Interviewer: A lone proline sits near a run of glutamates in this site on a SnoaL-like domain-containing protein.

The target sequence is: MTSSASIPSLDGRRFTMVSSTTSVVDADAPSEFVYREKDGAIWGDYSGDTVTFGRFVGTRTGDTIWVSFVHVLAADGTVVTGNGESELELTDDGRIRLVEHYEMHDLPQLSVCEEPAAA

The starting minibinder is: GPGETKKVTLEVNVGGETKTVTAEVPVSFSEEEQFRKLMRKLMRELYEQVEDPEERRKGALQIKEKLAALQ

Computed backbone of the complex, before any changes:
Amino acid sequence: MTSSASIPSLDGRRFTMVSSTTSVVDADAPSEFVYREKDGAIWGDYSGDTVTFGRFVGTRTGDTIWVSFVHVLAADGTVVTGNGESELELTDDGRIRLVEHYEMHDLPQLSVCEEPAAA
Amino acid sequence: GPGETKKVTLEVNVGGETKTVTAEVPVSFSEEEQFRKLMRKLMRELYEQVEDPEERRKGALQIKEKLAALQ
């Protein structure tokens, strides 16, 4: 595909969730994700107002990422696992965006994460 | 290179209206991968037409059910 090689490595980059299907995104305490990338492998961690702590691991092929994740819910300590697939995009100002489909409790979800805007 | 694609068009009922979402995926992907890619693409099309979170949830479930029925 024409754009598959143009988006840079995610290694060391940080993202915040800006949109979600089933969760109200708390603008004061959005979920934050830290990504690593090496040799097609993707991994990292995240936390937010609904998640005490989570981790993910997976692979990147072109601008597509597939991950398995596990996290602990802040409300009751329940451990949740799942899978997600993201497509990478660039914003008009050059930040990386991930558009991810995943499922939790048999509900399909779409979330959008972006690198924070520069000062 | 060029590859044969599969085009899927679904109708969903959200907000008292019928909306259409369409996506394509190369047939060379496994069935599981095709499903995941089509879900993401179709849900993104839904989100472009629907902003209310509850209606997005309803539309997403319809997409999942209808896409699964095509396999």

What kind of evidence do we have?

Designer: All structures and binding outcomes here are computed, not measured. The starting design, our first lead, meets the target's strands with two helices.

Interviewer: Would you expect R36N/A60I/K64R to destabilise the complex?

Designer: Yes, it is likely destabilised. In the current lead, Arg36 touches target Trp66, Ala60 rests against that proline, Pro108, and Lys64 pairs with target Glu103. Isoleucine may crowd the proline, but the mutant cannot be placed reliably.

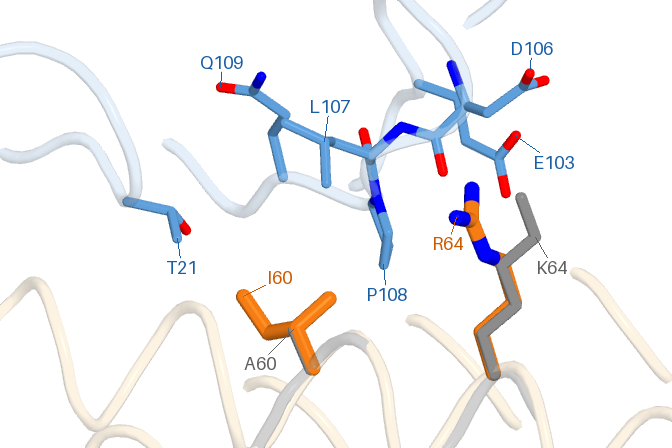
A60I and K64R are overlaid on the earlier pose near target Glu103 and Pro108, with old side chains gray, new ones orange and target residues blue. Dashes in these pictures mark polar contacts in a single prediction; the text counts only contacts that most of the models share.

Interviewer: Should E33D/R44E/R57P bind worse than the current lead?

Designer: Yes, far worse by prediction, with no dependable pose. Binder Arg44 forms a salt bridge with target Glu89, which glutamate would probably repel. Proline may also disrupt the second helix.

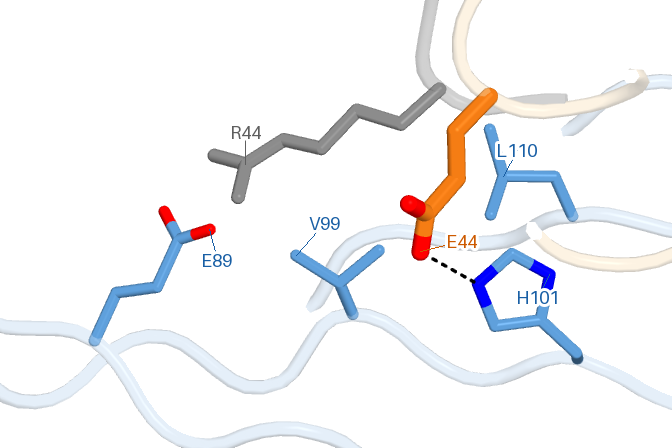
R44E is shown beside target Glu89, Val99 and Leu110.

Interviewer: What happens to binding with L38I/M43Y/R44K?

Designer: It is predicted to weaken. Binder Met43, on the first helix, nestles among target His101, Pro108, Gln109 and Leu110. A rigid ring may fit less well, though the mutant's contacts are uncertain.

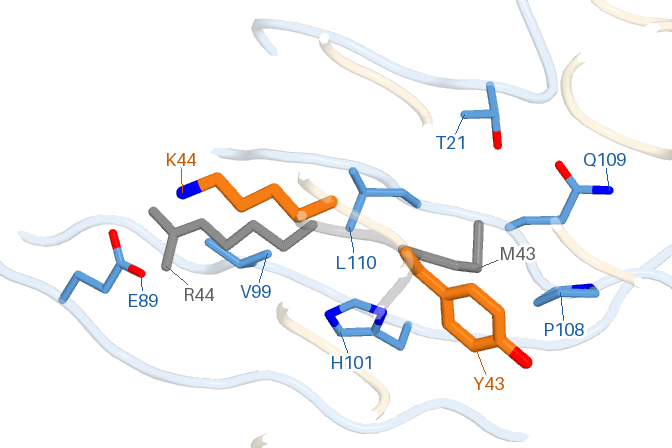
M43Y and R44K appear with target Glu89, His101 and Pro108.

Interviewer: Would M39H/M43F/L61H destabilise the complex?

Designer: Likely so. All three original side chains touch target Pro108. Polar histidines and a stiff phenylalanine may suit that surface poorly, but there is no trustworthy pose to check.

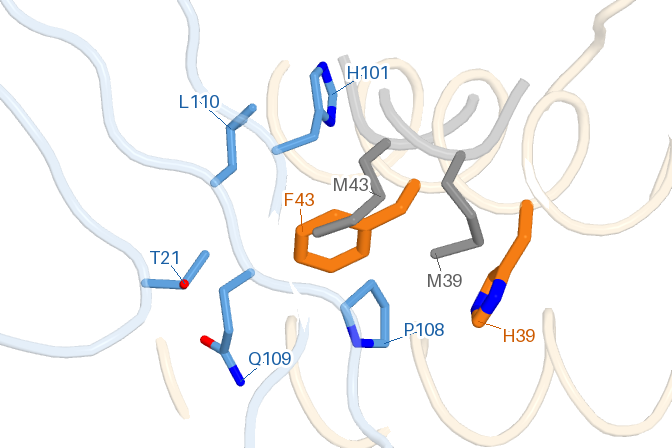
M39H and M43F are drawn near target His101 and Pro108.

Interviewer: Should K41I/R44K/R56W bind worse?

Designer: No, it is predicted to bind far better and becomes the current lead. On the binder's second helix, Arg56 only grazes target Thr21, whereas tryptophan lies against Thr21, Pro108, Gln109 and Leu110. Binder Lys44 keeps the bridge to target Glu89, and position 41 makes no lasting contact. The ring plausibly helps by burying surface, but this mutant doesn't isolate it. The pose also shifts, pairing binder Arg36 with target Glu85 and moving binder Lys37's bridge to Glu87.

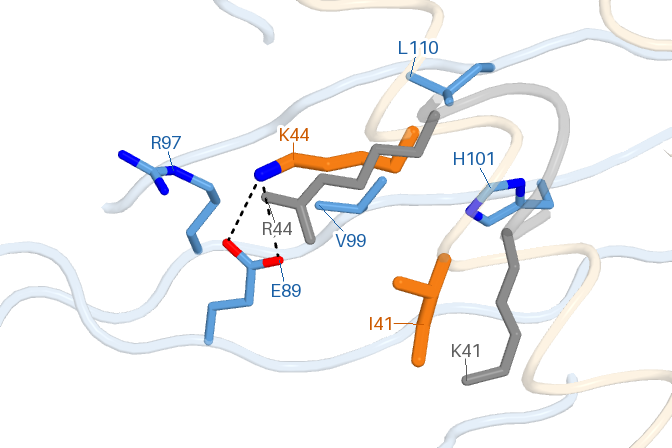
K41I and R44K are shown with target Glu89, Arg97 and Val99.

Interviewer: What if we go with R40M/K44H/R57E?

Designer: Predicted binding gets much weaker. Binder Met40 retains Arg40's packing but loses its salt bridges to target Glu85 and Glu87, while binder His44 loses the bridge to Glu89. Binder Glu57 drops a hydrogen bond to the target's Thr21 backbone. Packing alone seems insufficient on this acidic surface.

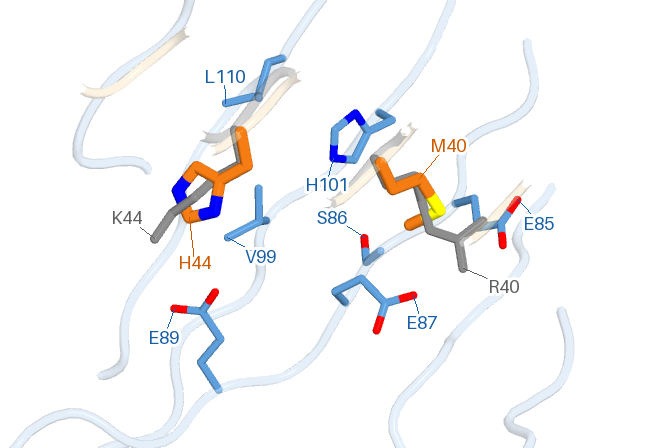
R40M and K44H appear beside target Glu85, Glu87 and Glu89.

Interviewer: Would you expect R36A/Y47I/L61V to destabilise the complex?

Designer: Yes, probably severely, and its geometry is unresolved. Binder Tyr47 hydrogen-bonds to target Ser19 and covers Thr21, Leu110 and Val112. Isoleucine lacks that hydroxyl and reach, and alanine cannot reproduce binder Arg36's salt bridge.

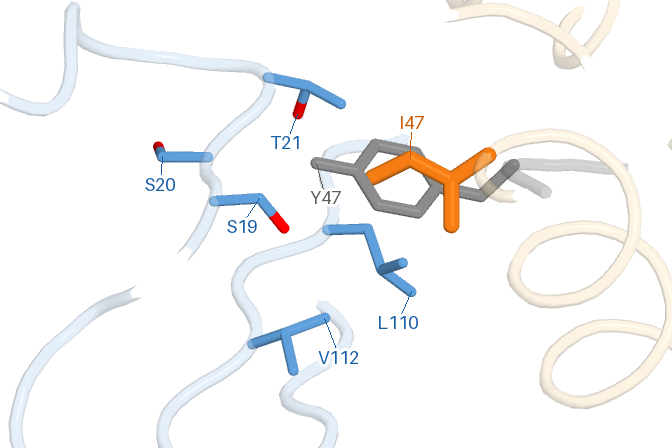
Y47I is drawn with target Ser19, Thr21, Leu110 and Val112.

Interviewer: In deciding what to keep, should we expect worse binding from P53Y/L61K/K64F?

Designer: Yes, much worse is predicted. Binder Pro53, Leu61 and Lys64 meet target Thr21, Pro108 and Glu103, respectively. Putting charge against the target's proline while removing a salt bridge may be costly, though no clear arrangement emerges.

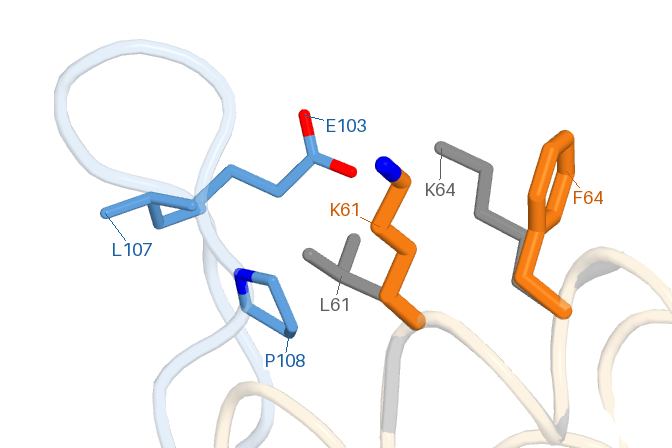
L61K and K64F are overlaid on the earlier pose near target Glu103, Leu107 and Pro108.

Interviewer: What happens with F29D/E32L/Q34L?

Designer: Predicted binding is roughly unchanged, so the current lead stays. These loop and first-helix positions have no sustained target contact before or after.

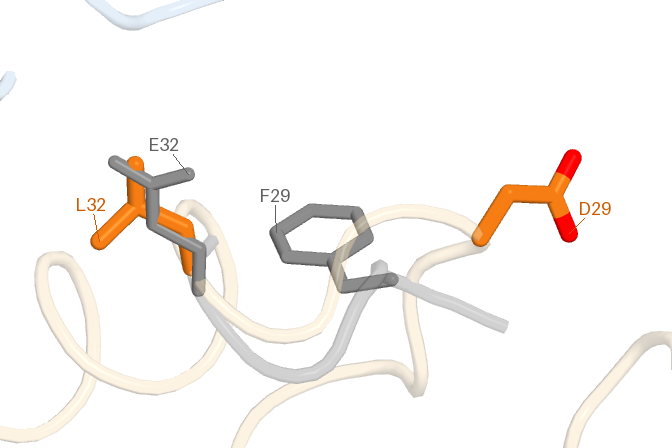
F29D and E32L are shown with no target residue close enough to draw.

Interviewer: Would R40E/K44G/L61Y destabilise the complex?

Designer: Yes, a large destabilisation is likely. Without a settled pose, I can only infer why: binder Glu40 would face target Glu85 and Glu87, while glycine would lose the Glu89 bridge and loosen the helix.

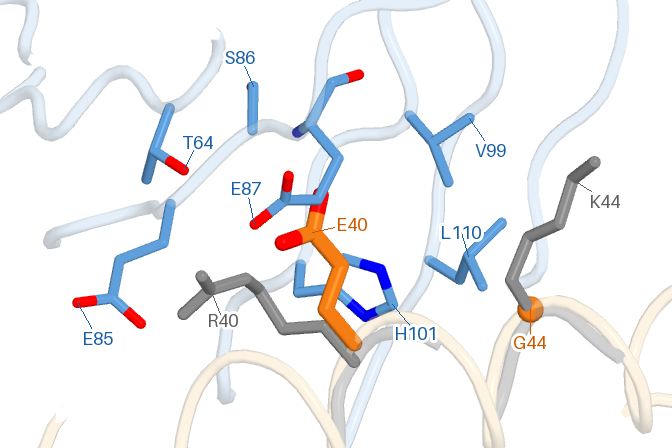
R40E and K44G are overlaid on the earlier pose near target Glu85, Glu87 and Val99.

Interviewer: Should R36T/K44G/R57A bind worse than the current lead?

Designer: Yes, far worse by prediction, with its placement uncertain. It removes binder partners for target Glu85 and Glu89. Alanine also seems too short to replace binder Arg57, which touches target Leu107 and hydrogen-bonds to Gln109 and the Thr21 backbone.

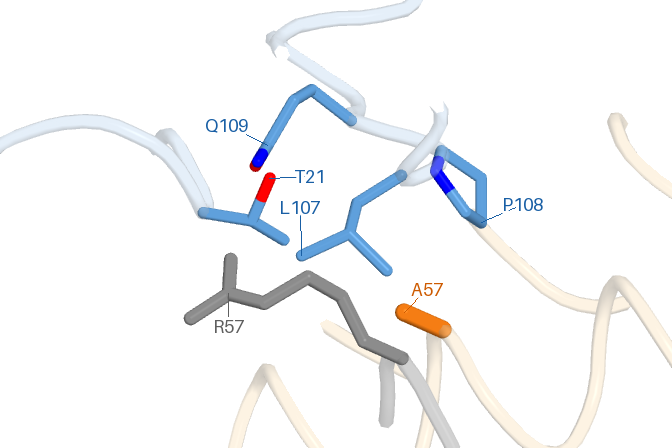
R57A is overlaid on the earlier pose near target Thr21, Leu107 and Gln109.

Interviewer: What does I41K/K44R/W56Y do to binding?

Designer: It is predicted to improve, making this the current lead. Binder Tyr56 keeps tryptophan's contacts with target Thr21, Gln109 and Leu110, but not Pro108. Restored binder Arg44 still bridges to target Glu89 but leaves Leu110, and binder Lys41 has no regular partner. These contacts don't explain the gain.

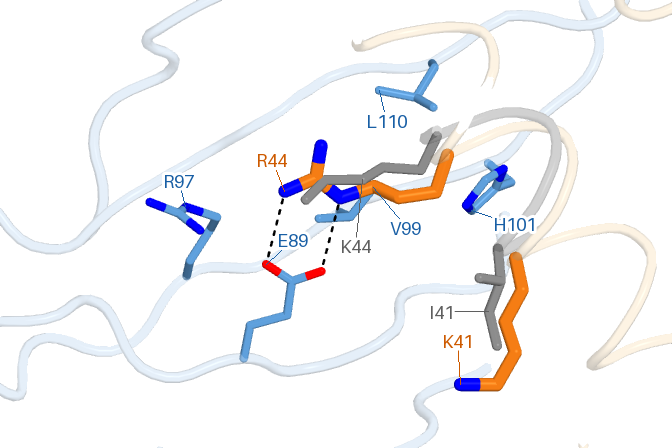
I41K and K44R appear with target Glu89, Arg97 and Val99.

Interviewer: Would you expect M43S/P53D/K64Y to destabilise the complex?

Designer: Yes, likely by a lot. Polar replacements may spoil binder Met43's packing with target Pro108 and binder Pro53's with Thr21, and tyrosine offers target Glu103 no positive charge. The new contacts remain unknown.

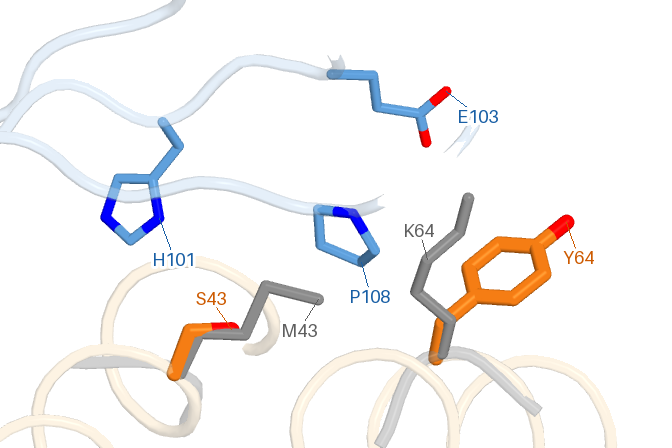
M43S and K64Y are overlaid on the earlier pose near target His101, Glu103 and Pro108.

Interviewer: Should G3Y/K37Y/R40H bind worse?

Designer: Yes, much weaker binding is expected, and no reliable pose emerges. Binder Gly3 makes no lasting contact, but binder Lys37 engages target Thr64 and Glu87, and binder Arg40 bridges Glu85 and Glu87. Largely neutral rings probably cannot substitute for those charges.

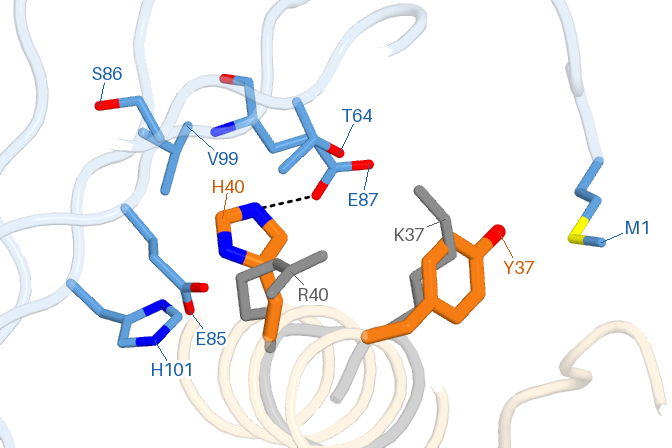
K37Y and R40H are drawn beside target Thr64, Glu85 and Glu87.

Interviewer: And what happens with K37N/R40Q/L61Y?

Designer: Predicted binding falls sharply. Amides can hydrogen-bond but cannot form salt bridges with those glutamates, and tyrosine may crowd target Leu107 and Pro108, where binder Leu61 sits. With the pose in doubt, that is inference.

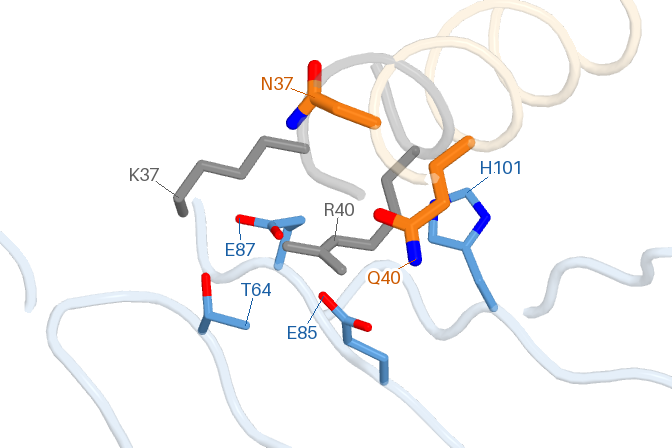
K37N and R40Q appear near target Thr64, Glu85 and Glu87.

Interviewer: Would E32L/L38I/Y56W destabilise the complex?

Designer: No, stability likely stays about the same, and the current lead is kept. Binder Trp56 adds contact with target Pro108, while binder Arg57 loses its packing against Gln109. The other replacements don't steadily engage the target, so either ring seems acceptable.

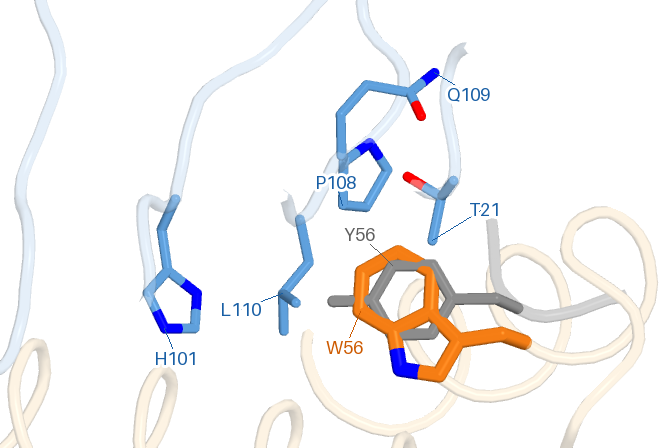
Y56W is shown with target Thr21, Pro108, Gln109 and Leu110.

Interviewer: Which design comes out best overall?

Designer: The one produced by I41K/K44R/W56Y: GPGETKKVTLEVNVGGETKTVTAEVPVSFSEEEQFRKLMRKLMRELYEQVEDPEEYRKGALQIKEKLAALQ

Positions 41 and 44 have reverted, so R56Y alone separates it from the start and accounts for its far better predicted binding. Its interface is modelled with confidence.

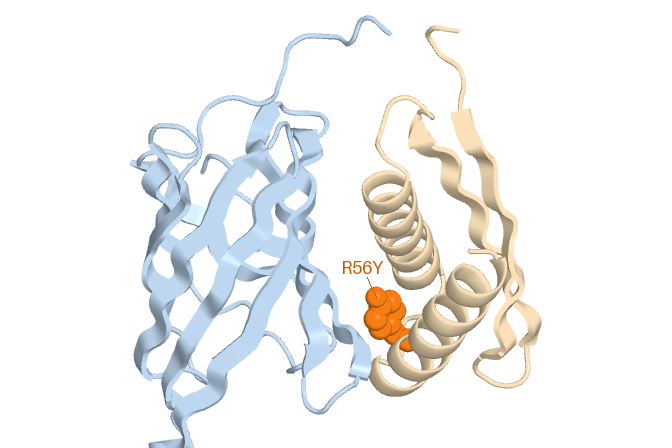
The whole final complex shows the target in pale blue, the binder in pale orange and the R56Y side chain as orange spheres.

Interviewer: What does this target want from a binder?

Designer: The predictions favor tyrosine, or probably tryptophan, at binder position 56, against target Thr21, Gln109 and Leu110. Other preferences are less certain because they come from combined replacements. The target's Glu85, Glu87, Glu89 and Glu103 appear to want long, positive side chains at binder positions 36, 37, 40, 44 and 64. Around target Pro108, the binder's nonpolar Met43, Ala60 and Leu61 are favored, along with its Pro53 beside target Thr21, and its Tyr47 and Arg57 for both packing and hydrogen bonds. The predictions argue against neutralising or reversing the charges facing the glutamates, introducing helix breakers, or putting bulkier or polar side chains at 43, 60 and 61.